A helical surface that mixes exposed hydrocarbon with charges of both signs poses a double problem: a binder must cover the nonpolar patches without stranding the charged groups beside them. Here that surface belongs to a bacterial DUF3813 domain-containing protein, and the binder is an antibody Fv.

Target sequence: MGNQLFQQARESVAYASSVAGGAVQGDKHEAIMKAKNALSSAFVNSTDAERAQLREFQQTIESI

Starting design: VH: EVQLVESGGGLVQPGGSLRLSCAASGYTFSSYGLNWVRQAPGKGLEWVGMIIPSNDITRYNQKFKDRFTISVDKSKNTLYLQMNSLRAEDTAVYYCARDIGPVLPDALDYWGQGTLVTVSS VL: DIQMTQSPSSLSASVGDRVTITCRASKTIYKDLAWYQQKPGKAPKLLIYSASKLQSGVPSRFSGSGSGTDFTLTISSLQPEDFATYYCQQYLSDPVTFGQGTKVEIK

Predicted starting complex, target first:
Amino acid sequence: MGNQLFQQARESVAYASSVAGGAVQGDKHEAIMKAKNALSSAFVNSTDAERAQLREFQQTIESI
Amino acid sequence: EVQLVESGGGLVQPGGSLRLSCAASGYTFSSYGLNWVRQAPGKGLEWVGMIIPSNDITRYNQKFKDRFTISVDKSKNTLYLQMNSLRAEDTAVYYCARDIGPVLPDALDYWGQGTLVTVSS
Amino acid sequence: DIQMTQSPSSLSASVGDRVTITCRASKTIYKDLAWYQQKPGKAPKLLIYSASKLQSGVPSRFSGSGSGTDFTLTISSLQPEDFATYYCQQYLSDPVTFGQGTKVEIK
Repeated sequence: MGNQLFQQARESVAYASSVAGGAVQGDKHEAIMKAKNALSSAFVNSTDAERAQLREFQQTIESI
Repeated sequence: EVQLVESGGGLVQPGGSLRLSCAASGYTFSSYGLNWVRQAPGKGLEWVGMIIPSNDITRYNQKFKDRFTISVDKSKNTLYLQMNSLRAEDTAVYYCARDIGPVLPDALDYWGQGTLVTVSS
Repeated sequence: DIQMTQSPSSLSASVGDRVTITCRASKTIYKDLAWYQQKPGKAPKLLIYSASKLQSGVPSRFSGSGSGTDFTLTISSLQPEDFATYYCQQYLSDPVTFGQGTKVEIK
């Protein structure tokens, strides 16, 4: 249960990246905001190792 | 440009309550996490907790969880710290500070000037 | 809680000296470490984040290194405005914790 949020964050960041790169049709701003919410939701109950990975996902979102 | 201004500090007796405010400006308020950090006179820094205004997710130093509550009023771009059951050891300068990265807990790139809370009989 | 232990607690140095401050975490924090400078009566100022990334506007004489549990802040050539207290901070694990500080004083 707890790390379904981690997987959702991973997927949301990947989707936002695909939209930003033009590979998938969608609203870039909405995709980024959804990914940010998924990241913050996942962080609370993530392990320290998972939190380090979420930090990398955040860097991805900030770069697009 | 980014400005954080704390207010509401003052002298309070043990057992009392106090609400601190932090007025934020110069950036999109809902996009960044906001933290309370305190520093007792002559001492180091101690994290109190934080809130993400866009979704109201909070995280607390468990030391304070029963007595302190963090909230925001997004219509006023204002962060609050409600402090109850205050003790002498809560005497400190209280800073609000913004996460450098939007969303996740991060390093703190902007700090207010601080507001002093003195808990004394 | 992850303890952050700084060394030394204080040091005296001359302008132009190379200064090294260390910070040790009680458990791995990967790269989630920041360094702050604080002058008396002022809020802390962010110098370094993600262990080694220099914050905008911070002079290049400041650098950070390390990962895992052992981290270093280096000032390559100390300037008069660098006499201050320096704090490390981990922001991986709750509660967020700071080191006890390192006071850098003029010799």

All structures and outcomes here are computed, and none is measured by experiment. Binder residues are marked HC (heavy chain) or LC (light chain), and unmarked residues belong to the target. Numbering runs sequentially along each chain. Each trial mutates the current lead, initially the starting design, and is compared with it.

Trial 1 changes LC tyrosine 30 to lysine in CDR-L1, where the ring rests on Ala49 and Ala52. Predicted binding is reduced, and the variant cannot be placed confidently on the target. A flexible, charged side chain is probably a poor cover for alanine methyl groups.

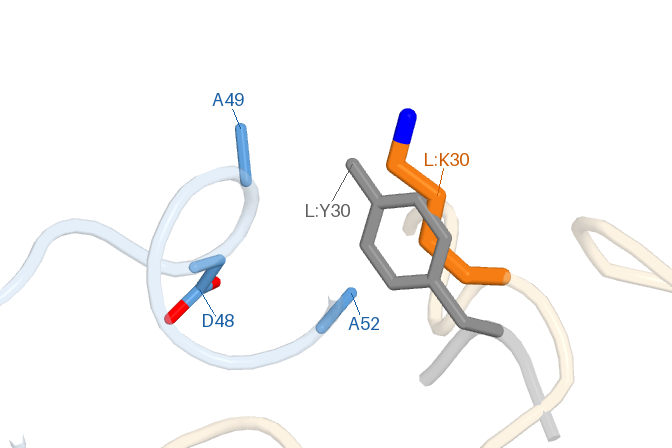
LC tyrosine 30 to lysine near Asp48, Ala49 and Ala52, with the old side chain gray, the new one orange and target residues blue. Throughout, dashed lines are the polar contacts of just the one model drawn; the text goes by what most predictions agree on, which may be fewer bonds.

Trial 2 combines HC aspartate 106 to glycine with LC proline 95 to serine. The CDR-H3 aspartate forms a salt bridge with Arg55, while the CDR-L3 proline has no steady target contact. Swap these in and the design ends up a much weaker predicted binder, with no reliable pose. Lost charge pairing or looser loops could each be responsible.

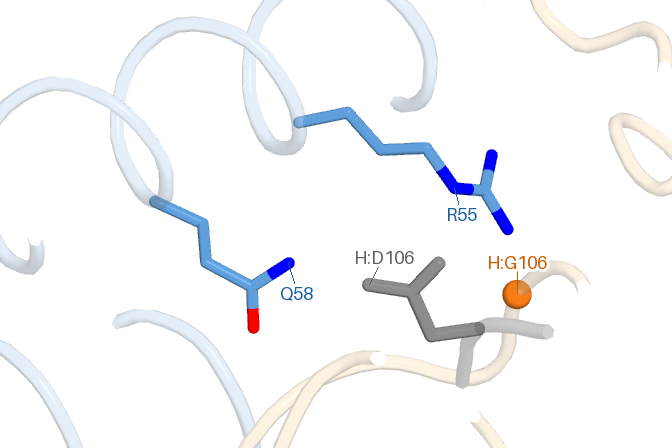
HC aspartate 106 to glycine, with Arg55 and Gln58.

Trial 3 pairs HC aspartate 106 to asparagine with LC aspartate 32 to lysine in CDR-L1. Both aspartates form salt bridges with Arg55. Following these mutations, the Fv is expected to bind far more weakly, and its placement is uncertain. Together they turn an acidic cradle for the arginine into a positive one, a likely source of repulsion.

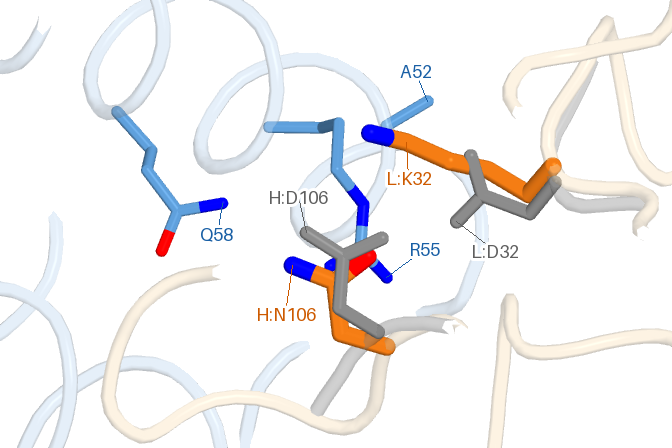
LC aspartate 32 to lysine and HC aspartate 106 to asparagine, laid onto the earlier design's pose, with Ala52, Arg55 and Gln58.

Trial 4 changes HC leucine 104 to serine. This CDR-H3 leucine nestles among Leu39, Phe43, Leu54 and Gln58, and its backbone hydrogen-bonds to Gln58. In silico, the mutation should lower affinity sharply, and no convincing pose emerges. Serine is presumably too small and polar to fill this hydrophobic patch.

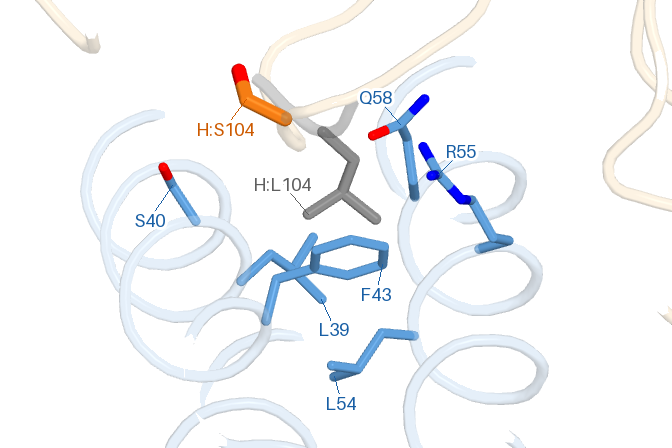
HC leucine 104 to serine, with Leu39, Ser40, Phe43, Leu54, Arg55 and Gln58.

Trial 5 changes LC lysine 31 to serine, a CDR-L1 position with no steady target contact. The computed effect on binding is about neutral. Serine also stays clear of the target, which probably explains the indifference. The mutation is not kept.

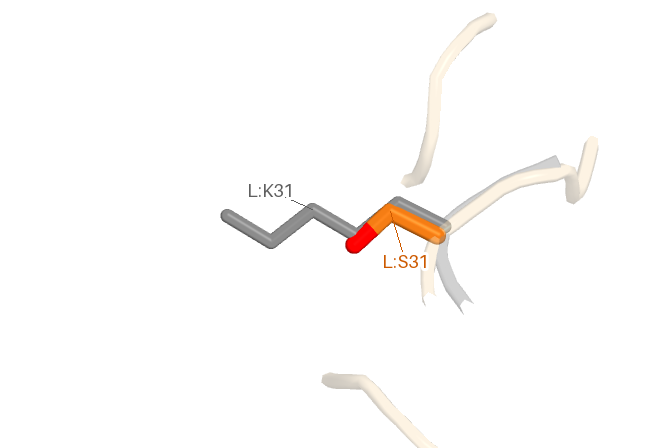
LC lysine 31 to serine, with no target residue near enough to draw.

Trial 6 changes LC tyrosine 91 to leucine in CDR-L3. The tyrosine lies against Arg55 and hydrogen-bonds to it through the backbone. Predicted binding is essentially unchanged, so the current lead stands. The backbone bond survives and HC Leu104 now touches Arg55, perhaps compensating for the ring. In CDR-H2, HC Ile57 gains contact with Val44 while HC Asn55 loses its hydrogen bond to Ser40.

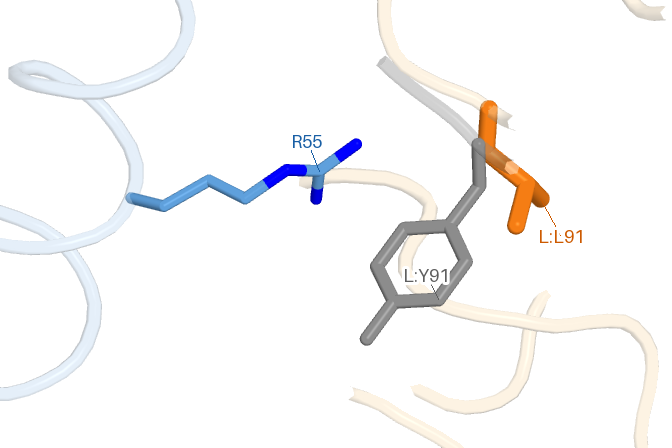
LC tyrosine 91 to leucine, with Arg55.

Trial 7 changes HC aspartate 99 to glutamate, at a CDR-H3 position without steady target contact. The design ends up a stronger predicted binder and becomes the current lead. The glutamate makes no steady contact either. HC Leu104 gains contact with Arg55, but HC Val103 leaves Ser40 and HC Asp106 loses its salt bridge. These contacts do not explain the gain, which may come from a shift in loop shape.

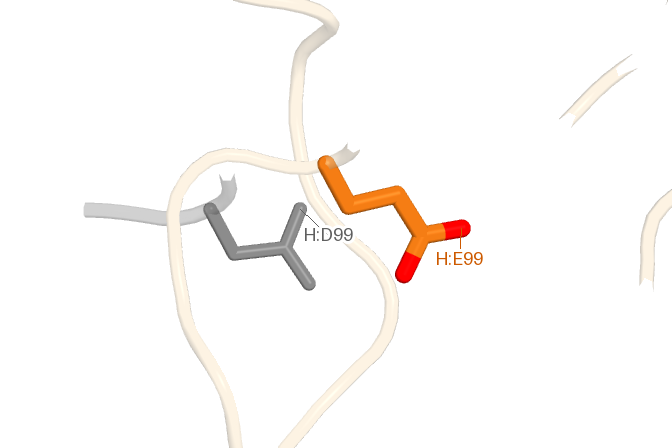
HC aspartate 99 to glutamate, with no target residue near enough to draw.

Trial 8 changes HC proline 105 to glutamate in CDR-H3. The proline ring sits on Phe43, and its backbone hydrogen-bonds to Arg55. Following this mutation, the Fv is predicted to bind more weakly. The backbone bond persists and LC Lys27 pairs with Asp48, but the contact with Phe43 is gone and HC Leu104 leaves Arg55. Proline's rigid, nonpolar ring probably suits the aromatic surface better than a carboxylate does.

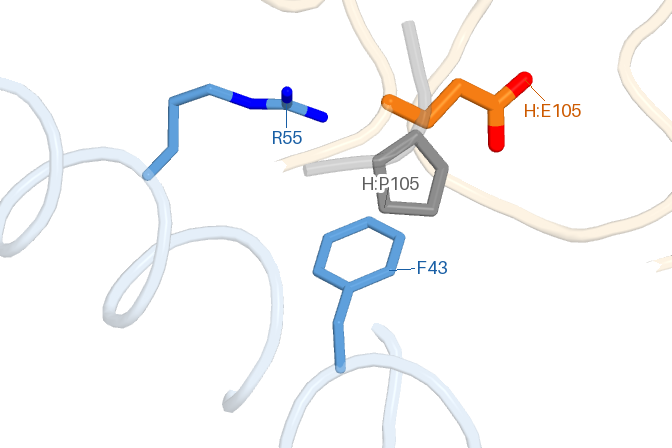
HC proline 105 to glutamate, with Phe43 and Arg55.

Trial 9 changes HC glycine 101 to arginine, another CDR-H3 position lacking steady target contact. In silico, this should raise affinity, and the variant becomes the current lead. The arginine lies near the like charge of Arg55, hardly an advantage, but neighboring HC Pro102 gains a backbone hydrogen bond to Gln58. A better seated loop may outweigh the repulsion.

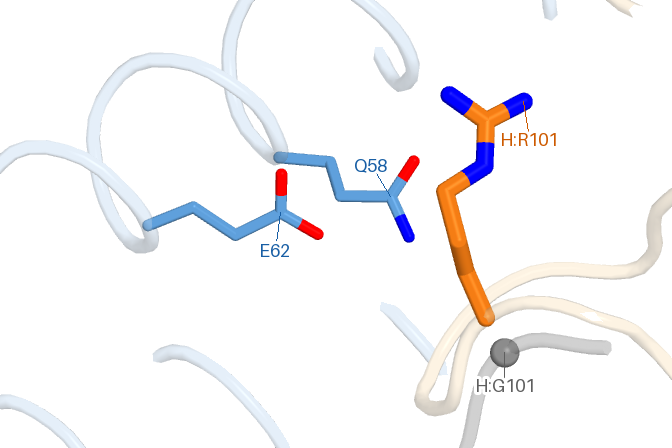
HC glycine 101 to arginine, with Gln58 and Glu62.

Trial 10 changes LC aspartate 32 to tryptophan, replacing a salt-bridge partner of Arg55. The computed effect on binding is detrimental. The indole lies against Ala52 and Arg55, but in this setting the added packing apparently fails to repay the lost charge pair.

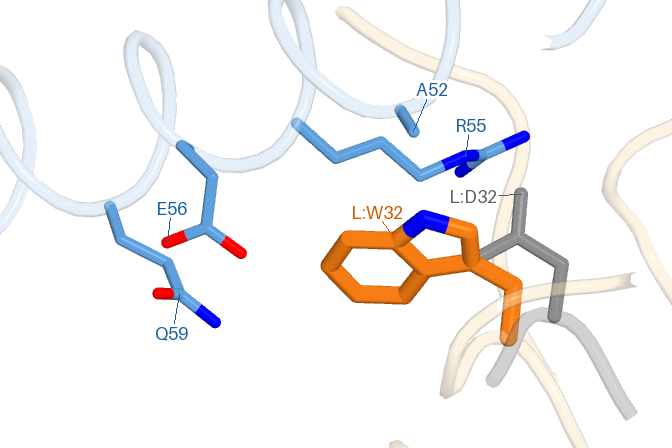
LC aspartate 32 to tryptophan, with Ala52, Arg55, Glu56 and Gln59.

Trial 11 revisits LC tyrosine 30 to lysine on the current lead, where the ring still covers Ala49 and Ala52. Predicted binding is greatly reduced. Lysine reaches Ala52 but not Ala49, and a new contact between HC Ile57 and Ser41 does not rescue it. Results on both backgrounds suggest that these alanines prefer a broad, uncharged cover.

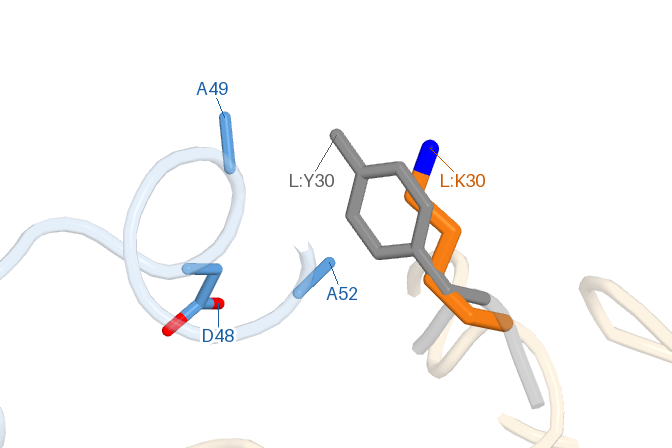
LC tyrosine 30 to lysine, with Asp48, Ala49 and Ala52.

Trial 12 changes LC aspartate 94 to glycine in CDR-L3, where the carboxylate pairs with Arg51. Swap in glycine and the design ends up a far weaker predicted binder. Glycine only grazes Arg51, LC Leu92 stops packing against that arginine, and LC Ser93 loses its hydrogen bond to Asp48. The salt bridge appears to hold this stretch of loop in place.

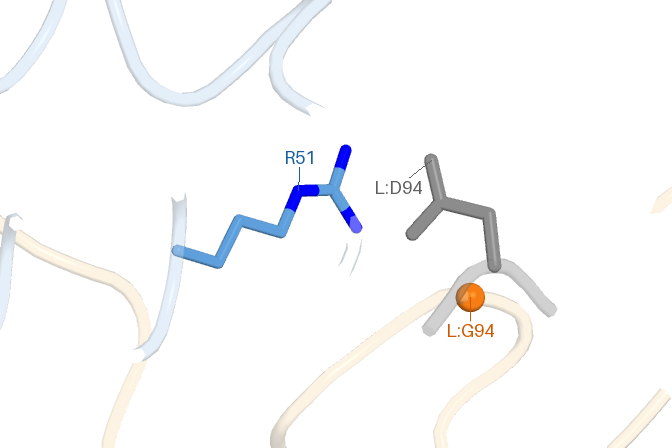
LC aspartate 94 to glycine, with Arg51.

Trial 13 changes LC lysine 31 to alanine, again at a position without steady target contact. Following this mutation, the Fv is expected to bind about as strongly as before, and the current lead is retained. Like serine, alanine stays off the target, so this side chain seems to matter little.

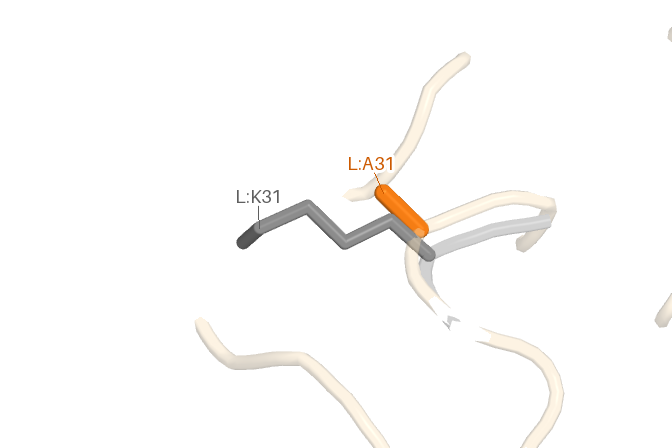
LC lysine 31 to alanine, with no target residue near enough to draw.

Trial 14 changes HC arginine 101 to leucine, removing the positive charge near Arg55. In silico, this should lower affinity substantially. Leucine merely brushes Gln58 and Glu62. Since arginine outperforms both glycine and leucine, the position probably rewards a long, polar side chain rather than bulk alone.

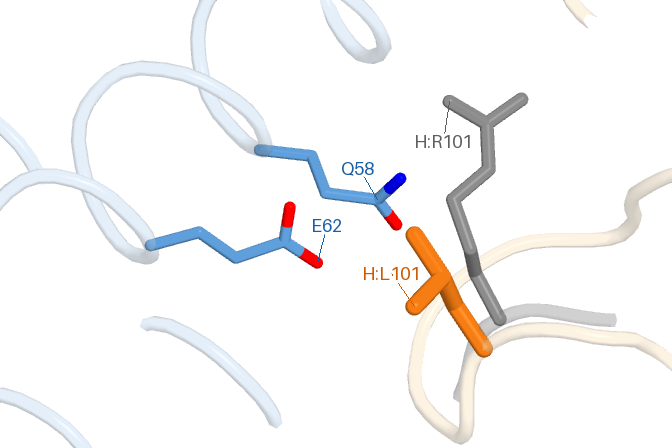
HC arginine 101 to leucine, with Gln58 and Glu62.

Trial 15 changes LC leucine 92 to aspartate. This CDR-L3 leucine lies against Asp48 and Arg51, with a backbone hydrogen bond to the latter. The computed effect on binding is strongly detrimental, and the pose becomes unreliable. The carboxylate probably gives up nonpolar packing and is repelled by Asp48.

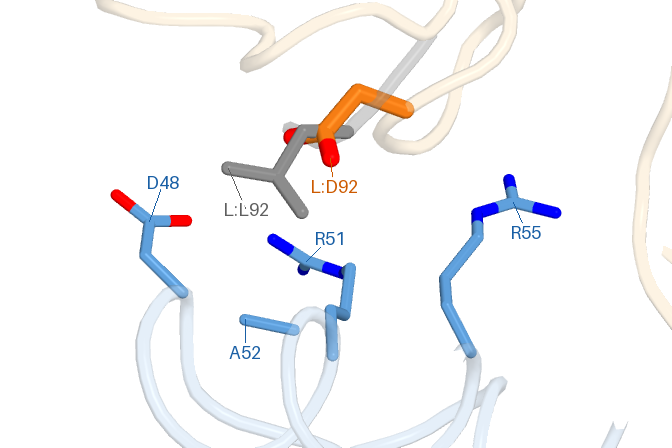
LC leucine 92 to aspartate, with Asp48, Arg51, Ala52 and Arg55.

Trial 16 combines HC alanine 107 to glycine with LC aspartate 32 to tryptophan. The CDR-H3 alanine has no steady target contact, and the aspartate pairs with Arg55. Predicted binding is improved, and both mutations enter the current lead.

The glycine stays off the target, but the indole now spans Phe43, Arg51, Ala52 and Arg55. HC Arg101 gains a hydrogen bond to Gln58 and a salt bridge with Glu62, although HC Leu104 leaves Leu39 and Arg55, and LC Tyr30 leaves Ala49. Tryptophan alone was unfavorable on the same background, so glycine may supply room or flexibility for the ring to settle. Glycine is not tested alone, leaving its separate contribution unknown.

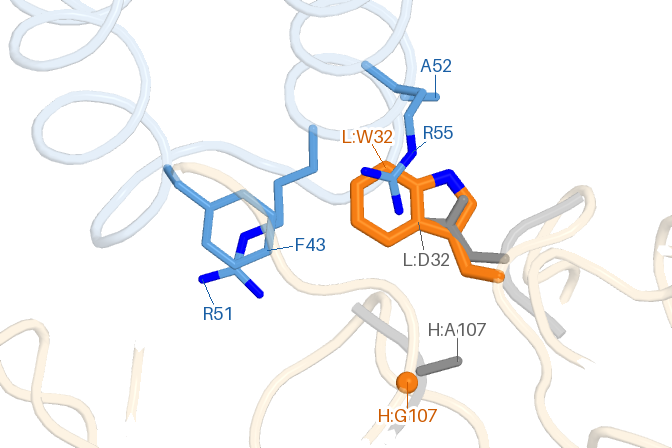
LC aspartate 32 to tryptophan and HC alanine 107 to glycine, with Phe43, Arg51, Ala52 and Arg55.

Trial 17 combines HC isoleucine 57 to tryptophan with LC serine 93 to aspartate. The isoleucine rests on Ser41, and the serine hydrogen-bonds to Asp48. With both swapped in, the design ends up a much weaker predicted binder without a dependable pose. Crowding near Ser41 and repulsion from Asp48 are both plausible, and the trial cannot separate them.

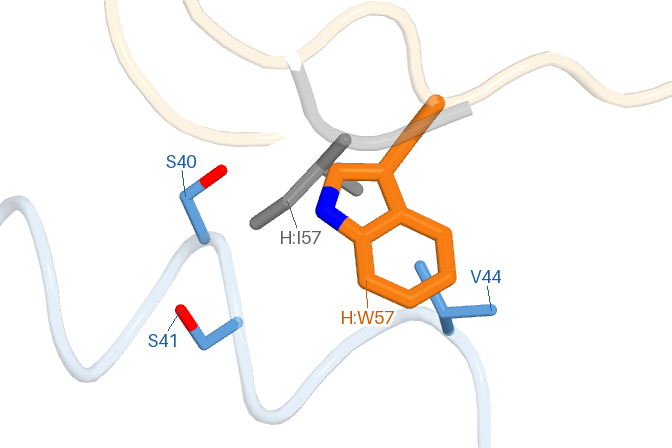
HC isoleucine 57 to tryptophan, with Ser40, Ser41 and Val44.

Trial 18 changes LC leucine 92 to phenylalanine. The leucine now touches Asp48 and keeps its backbone bond to Arg51. Following this mutation, the Fv is predicted to bind more weakly. The ring contacts Asp48, Arg51 and Ala52, and HC Leu104 regains Leu39 and Arg55, but HC Arg101 and HC Pro102 lose their hydrogen bonds to Gln58. The larger side chain may tilt the Fv, trading those bonds for packing.

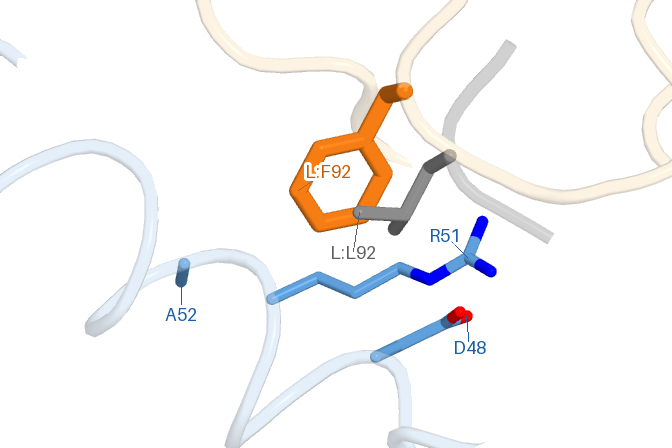
LC leucine 92 to phenylalanine, with Asp48, Arg51 and Ala52.

The best design overall is that of trial 16. It carries HC aspartate 99 to glutamate, HC glycine 101 to arginine, HC alanine 107 to glycine and LC aspartate 32 to tryptophan. It is predicted to bind far better than the starting design, with moderate confidence in the modelled interface.

Final design: VH: EVQLVESGGGLVQPGGSLRLSCAASGYTFSSYGLNWVRQAPGKGLEWVGMIIPSNDITRYNQKFKDRFTISVDKSKNTLYLQMNSLRAEDTAVYYCAREIRPVLPDGLDYWGQGTLVTVSS VL: DIQMTQSPSSLSASVGDRVTITCRASKTIYKWLAWYQQKPGKAPKLLIYSASKLQSGVPSRFSGSGSGTDFTLTISSLQPEDFATYYCQQYLSDPVTFGQGTKVEIK

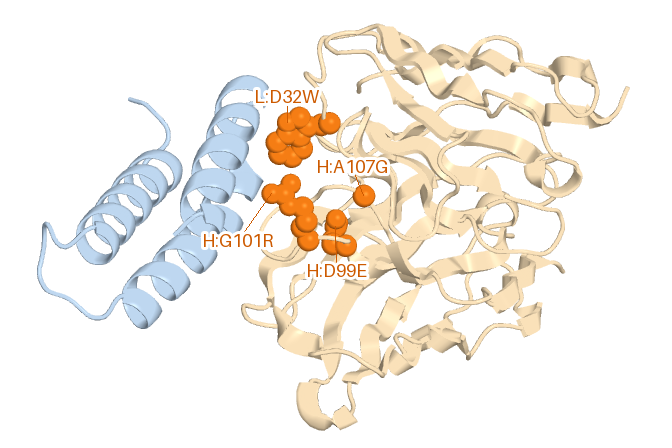
The whole final complex, with the target pale blue, the binder pale orange and side chains that differ from the start as orange spheres.

For this target, the predictions favor a nonpolar center bordered by matched charges. The patch around Phe43 and Leu54 calls for leucine at HC 104 and proline at HC 105, while Ala52 is better covered by tyrosine than lysine at LC 30. Arg51 wants aspartate at LC 94, and the edge formed by Gln58 and Glu62 suits arginine at HC 101. Arg55 pairs with HC Asp106 in the final model and lies against LC Trp32, which is favored only in company with HC Gly107. Glutamate is preferred at HC 99 despite making no steady contact, and LC 31 tolerates change.

The predictions argue against polar replacements over the hydrophobic patch, against stripping away both acidic partners of Arg55, and against acids beside Asp48. At LC 92, a moderately sized nonpolar side chain fares best, and the extra contacts of a larger one bring no predicted gain.